Designing a minibinder against SsrA-binding protein

A phenylalanine on a strand of the target, SsrA-binding protein, marks the site considered here, among aliphatic and charged neighbours. The binder is a helical miniprotein of 67 residues. All structures and effects on binding described below are computed, and none is measured in a laboratory.

Target sequence: MAKKKDSNALAQNRKASFDYAIEDTIEAGMVLTGTEIKSVRQSKINIADAYVRFDGGEATLHNCHISPFEQGNRFNHDPLRVRKLLLHKKQINQLIGASGRDGYTIIPLKVYIKNGFAKCLLGVGKGKKKYDKREDLKKKDAKRDVDRAMRDRQKY

Starting binder: DEEEEEEEMIRMLFGYLREAKEQGKSFKRLRKDLGMTKEDLLELIRKFKGYVSEEEYQEMIDWANSQ

The predicted pose of the binder on its target:
């Protein structure tokens, strides 16, 4: 329920603030098809499990579900198509650097339409659960300090 | 402000497409990489009109129509 919510945001990753402390944000353009834009305008987009990859100096948005547009059955899109994100080179380098730090990840936070273009707000977040392994390692670090000798274990 | 952001987005998209063309990528390959139909990508290219030179715009249209 978003009485104060602008109609700007057509999708929000509400889980992100629960899982991550967002320290910075950067707005990216999204390259969408005509049927995708129509579905996004109807708020038929889910970014809860979406993530960003950086390959070859380019940013792409993965696992972003945009439902097929009901009246576009002939020329519809793949709902989980990988989408190009448009960012300045400096921004891409900044995000790559941030995502390489332990405990940090880049999270898609919001999607909206601005001036006829789809935009995705990306967050630089410090995860409480970058991976279940992270939580497990913290617990095991505490135990390790008490009773384990790494040399004794020869865990290699 | 908003007009500057729109122009910047268009220039970035155009730069992306031009770079792909200059690297020798075919329009078909680019469409496959983007997961877009020819008409989808042409619709995006038509947004460049008025924001890039007529020569640059026509060059992109010609490339797209070569399939």

Each step tries one or more substitutions on the incumbent, the best design so far. Substitutions are always in the binder. The starting design has no reliably predicted position on the target, so its residues have no assigned contacts.

True or false: E2K, which reverses a charge at the start of helix 1, strengthens predicted binding? False; it is essentially unchanged. The binder's placement remains uncertain with lysine there, and the substitution is not kept.

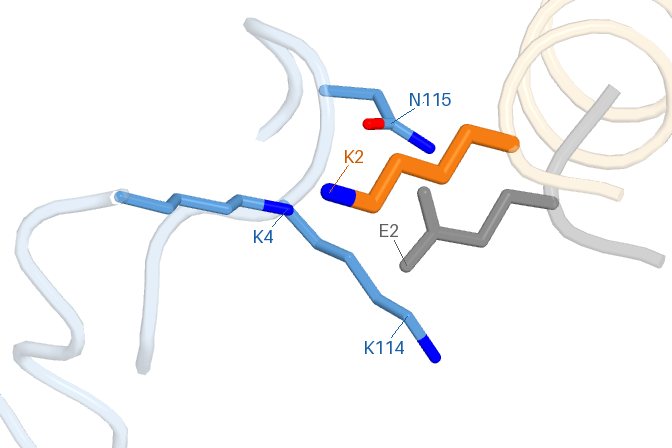
E2K near target K4, K114 and N115, with the old side chain in gray, the new one in orange and target residues in blue. Dashes in these pictures mark polar contacts in a single prediction; the text goes by what most predictions agree on, which may be fewer bonds.

Suppose G35A adds a methyl group to a loop glycine. What happens to binding? It is predicted to decrease. There is still no dependable interface to explain this, although the loop may need glycine's backbone freedom. G35 stays.

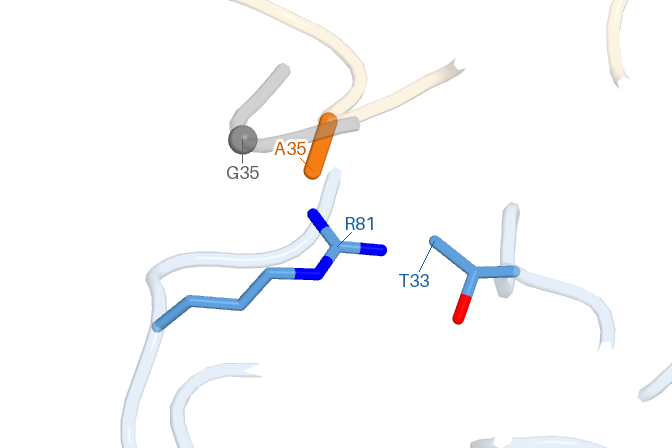
G35A with target T33 and R81.

Does E5Q, which removes a negative charge from helix 1, enhance affinity over the incumbent? No, predicted affinity is comparable. Glutamine does not settle the binder on the target, and the starting design stands.

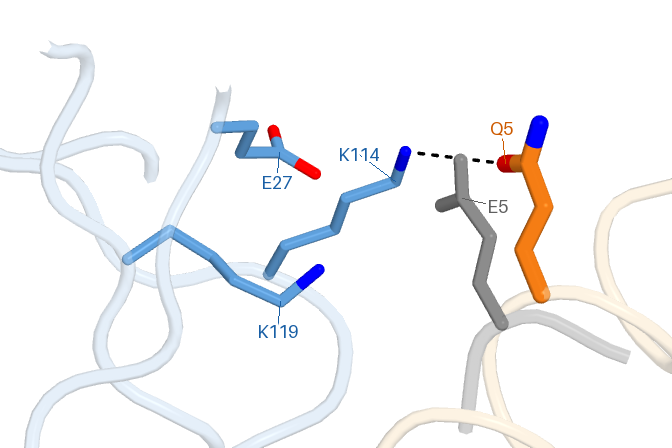
E5Q with target E27, K114 and K119.

Does E59K, a charge reversal in helix 4, reduce affinity? No, computed affinity seems steady. The lysine finds no consistent partner on the target, which may be why it matters little, and it is not carried forward.

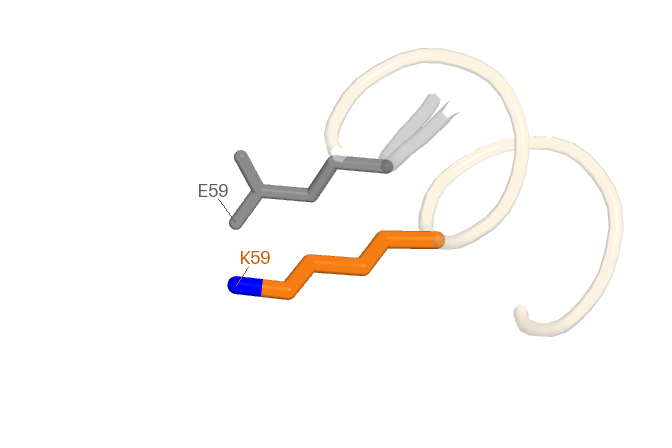
E59K, with no target residue near enough to draw.

M12Q+K47V puts a polar amide in helix 1 and a branched hydrophobic residue in helix 3. Does the pair compromise binding? Yes, in the prediction it does, and both are dropped. With placement still uncertain, contacts offer no explanation, and neither substitution can be blamed alone.

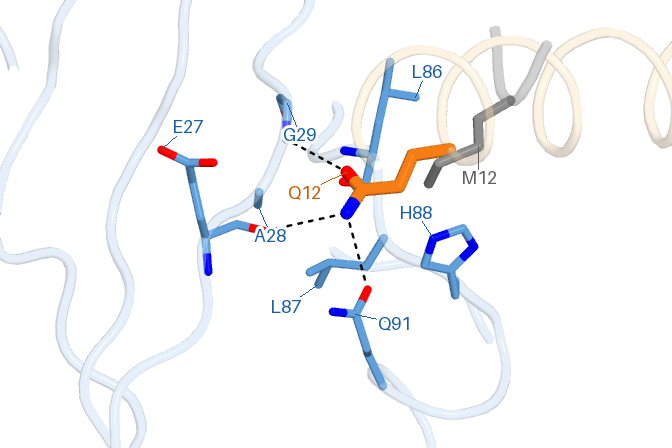
M12Q with target residues including L86, L87 and H88.

E5D+L44M shortens an acid in helix 1 and puts a more flexible hydrophobic side chain in helix 3. Does this damage binding? It doesn't; modelled binding is stable. These conservative substitutions leave the binding position unresolved, and neither is kept.

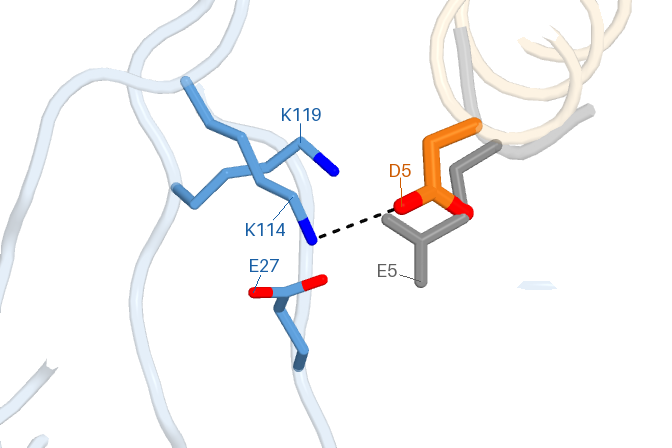
E5D with target E27, K114 and K119.

True or false: D40L, which trades an acid in helix 3 for a hydrophobic residue, strengthens binding? False; predicted binding gets weaker. No trustworthy contacts emerge to account for the loss, and the starting design remains the incumbent.

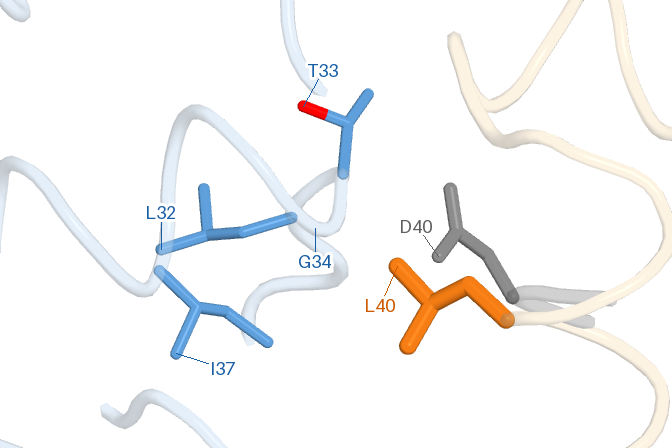
D40L with target L32, T33, G34 and I37, the old binder overlaid on the new pose.

Suppose A20K replaces a small side chain in helix 1 with a long, positive one. What happens to binding? It is predicted to increase greatly, and this variant becomes the incumbent. K20 forms a salt bridge with target E58, and the binder now has a defined place on the target. Lysine offers reach and charge that alanine lacks, so the pairing plausibly anchors helix 1 against the target's strands.

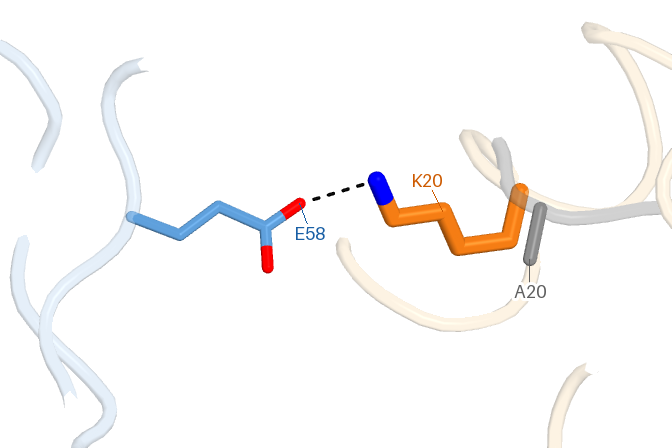
A20K with target E58.

K20H changes the lysine that pairs with target E58. Does this variant show enhanced affinity? No, predicted affinity is diminished, and K20 stays. Histidine makes a hydrogen bond to E58 in place of the salt bridge. Being shorter and mostly uncharged, it probably holds the acid less firmly.

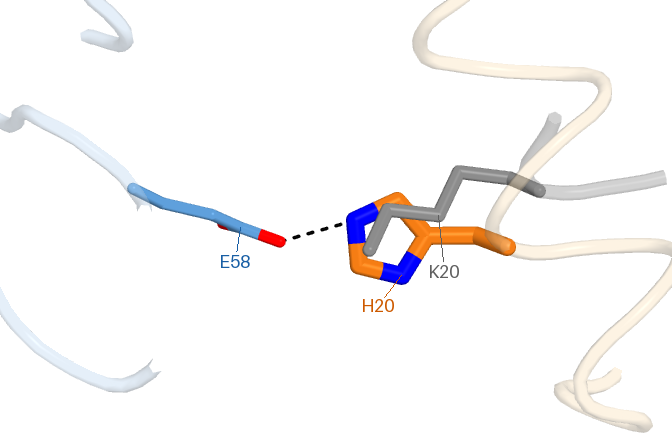
K20H with target E58.

I10, in helix 1, rests against the target's phenylalanine, F117. Does I10M reduce affinity? Yes, computed affinity seems to decrease, so I10 is retained. Methionine still meets the ring, but binder E6 loses its own contact with it. The stiffer, branched isoleucine may fit this aromatic surface better than a flexible chain does.

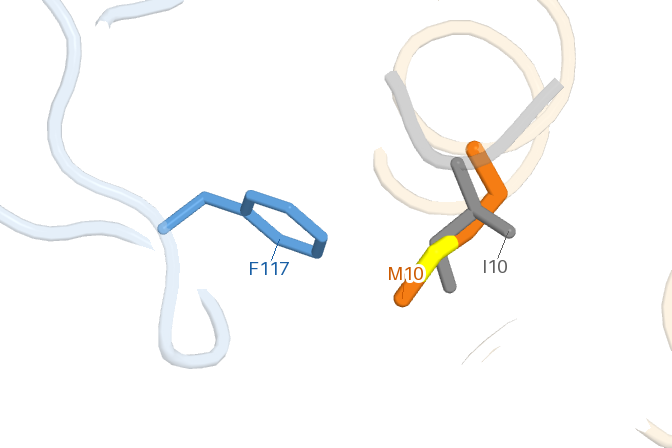
I10M with target F117.

R18, also in helix 1, has no lasting contact with the target. Does R18Q compromise binding? No, it is predicted to match the incumbent, which stays in place. Glutamine finds no partner either. The salt bridge between binder E5 and target K119 disappears without evident cost, suggesting that some charge pairs are dispensable.

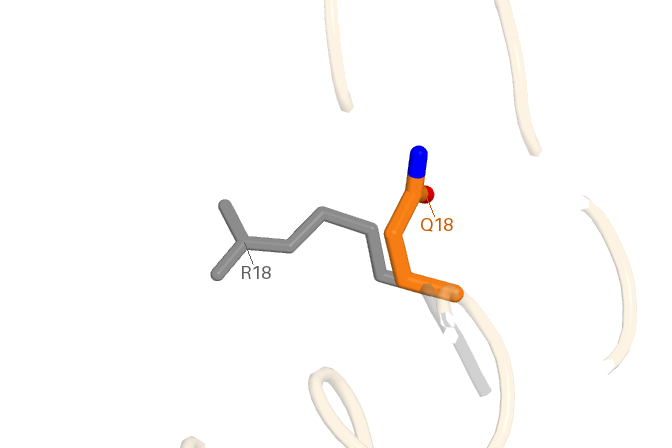
R18Q, with no target residue near enough to draw.

M9, in helix 1, lies against target L86, F117 and K119. Does M9E damage binding? It does; modelled binding suffers, and M9 stays. Glutamate still touches F117 and K119 and forms a salt bridge with the latter, but it loses L86 and sits near the like charge of target E27. Binder E5 also loses its bridge to K119, and binder E6 its contact with F117. The new charge pair apparently cannot repay the repulsion and lost packing.

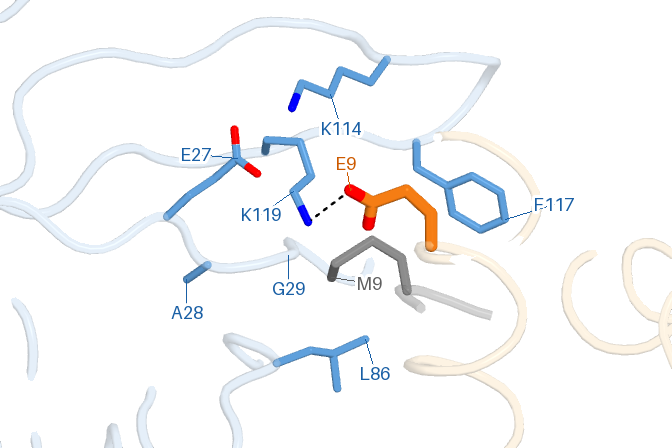
M9E with target residues including E27, L86, F117 and K119.

E6, in helix 1, leans on target N115 and F117, while L44, in helix 3, only grazes target V31 and L32. True or false: E6R+L44N strengthens binding? True, predicted binding improves, and both substitutions enter the incumbent. R6 makes only light contact with N115 and F117, N44 hydrogen bonds to the backbone of L32, and binder L13 gains contact with V31. Exchanging a marginal hydrophobic contact for a backbone hydrogen bond could explain the gain, but this step cannot divide the credit.

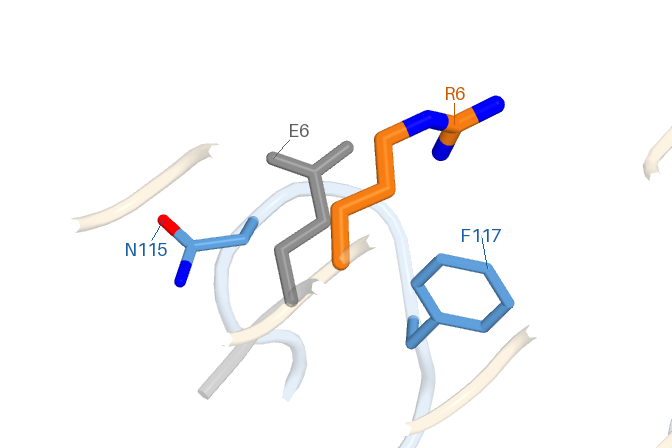
E6R with target N115 and F117.

Suppose N44D turns the amide bonded to the backbone of target L32 into an acid. What happens to binding? It is expected to decrease, so N44 remains. Aspartate loses the hydrogen bond and merely brushes target V31, while binder L13 loses its contact with V31. The two side chains are similar in size, which suggests that this loop prefers a neutral partner able to donate a hydrogen bond.

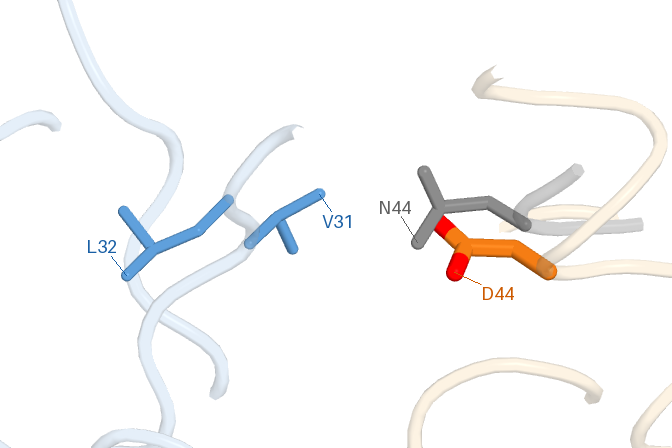
N44D with target V31 and L32.

M12, in helix 1, sits against target L86, L87 and H88. Does the M12L variant show enhanced affinity over the incumbent? Yes, predicted affinity is enhanced, and L12 is carried forward. Leucine touches the same residues, and binder L13 loses contact with target V31, so the contacts alone do not explain the gain. Leucine may cover the patch with less flexibility to give up on binding.

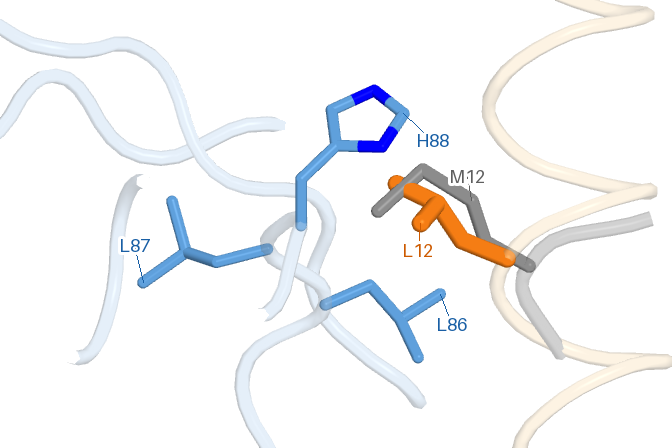
M12L with target L86, L87 and H88.

L30, in helix 2, makes no sustained contact with the target. Does L30A reduce affinity? Yes, computed affinity seems to fall sharply, and L30 stays. Alanine has no target partner either, yet the interface shifts: binder M9 and Y16 gain contacts with target G29 and L86 respectively, while binder N44 loses its bond to the backbone of target L32. The leucine probably supports the binder's own fold, keeping its helices aligned with the site.

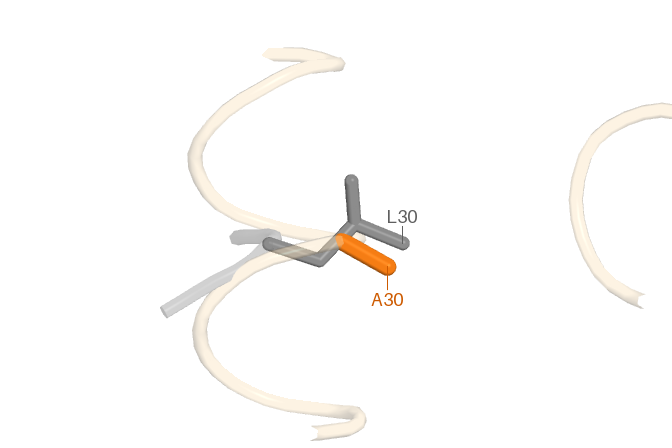
L30A, with no target residue near enough to draw.

Y16, in helix 1, lies along target K84. Does Y16D compromise binding? Yes, it is predicted to, and tyrosine is retained. Aspartate keeps contact with K84 and forms a salt bridge with it, but also comes close to the negative target E58, while binder K20 ends up near the positive K84. These repulsions, perhaps with the loss of the broad ring, likely outweigh the new attraction.

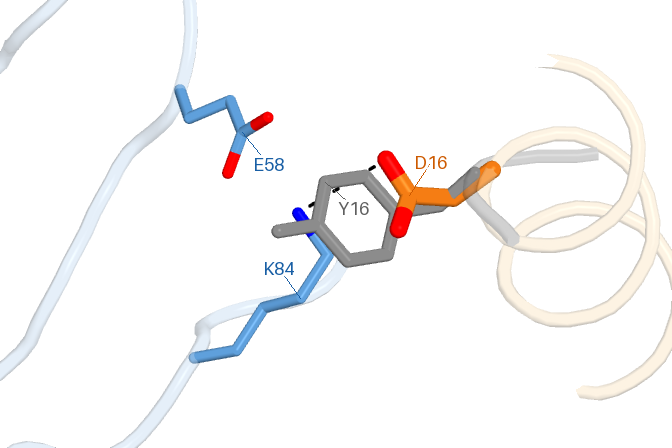
Y16D with target E58 and K84.

E2, at the start of helix 1, just skims target N115. Does E2D damage binding? It doesn't; modelled binding is stable, and the incumbent is unchanged. D2 makes a backbone hydrogen bond to N115 with no clear benefit. Together with the earlier lysine result, this suggests that the side chain here matters little.

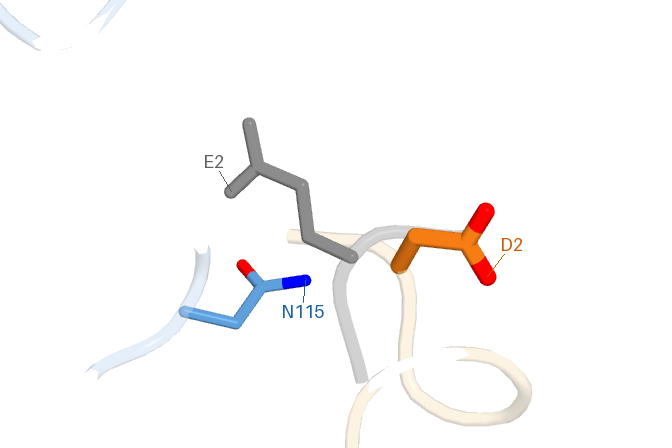
E2D with target N115.

In helix 1, E8 rests on target H88 and hydrogen bonds to it, while L12 covers target L86, L87 and H88. True or false: E8T+L12T strengthens binding? False; predicted binding gets much weaker, and both are rejected. T8 scarcely reaches H88, and T12 keeps only L86. Threonine is probably too short to span the gap to this loop, and it also suits helices less well. The share of each substitution in the loss is unknown.

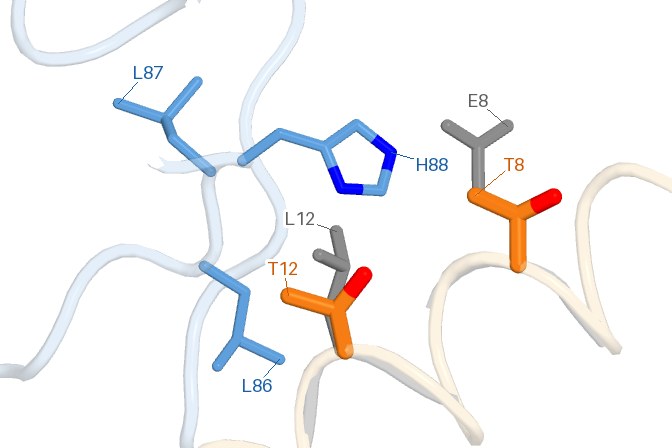
E8T+L12T with target L86, L87 and H88.

The best design overall carries E6R+M12L+A20K+L44N. It is predicted to bind far better than the start, with a confidently modelled interface.

Final binder: DEEEEREEMIRLLFGYLREKKEQGKSFKRLRKDLGMTKEDLLENIRKFKGYVSEEEYQEMIDWANSQ

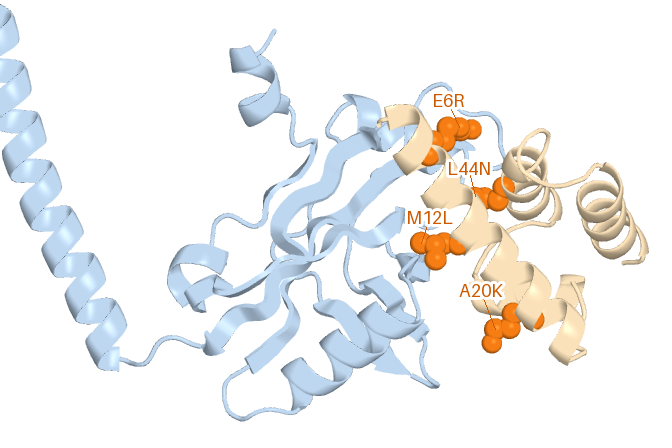
The whole final complex, with the target in pale blue, the binder in pale orange and side chains that differ from the start as orange spheres.

The predictions favor a binder that lays helix 1 across the target's strands, with a long, positive side chain at position 20 facing target E58. Lysine does better there than alanine or histidine. The middle of that helix is best kept hydrophobic or aromatic: M9 against target F117 and K119, I10 against F117, L12 against L86, L87 and H88, and Y16 along K84. Binder L13 also meets target L86, though it is never varied. Polar contacts border this patch in the final model, where binder E8 bonds to target H88, binder E3 and R6 bond to target N115, and binder E5 pairs with target K114 and K119 despite the nearby target E27. None of these border contacts is shown to be essential by itself.

A second contact area lies along the target loop from V31 to T33, where the predictions favor a neutral amide at binder position 44 for the backbone of target L32. Binder M36 and D40 also touch this loop, while binder L34 and M36 reach target R81 and binder K47 meets target F117. Away from the interface, the bulky leucine at binder position 30 appears to be needed as support.

The predictions argue against shrinking that leucine, against placing threonines at positions 8 and 12 together, and against an acid at position 44. They also disfavor acids at positions 9 and 16, where each gains a salt bridge to a target lysine but lands beside a target glutamate. On this surface of mixed charges, a charged side chain is best judged by all its neighbours and by the packing it replaces.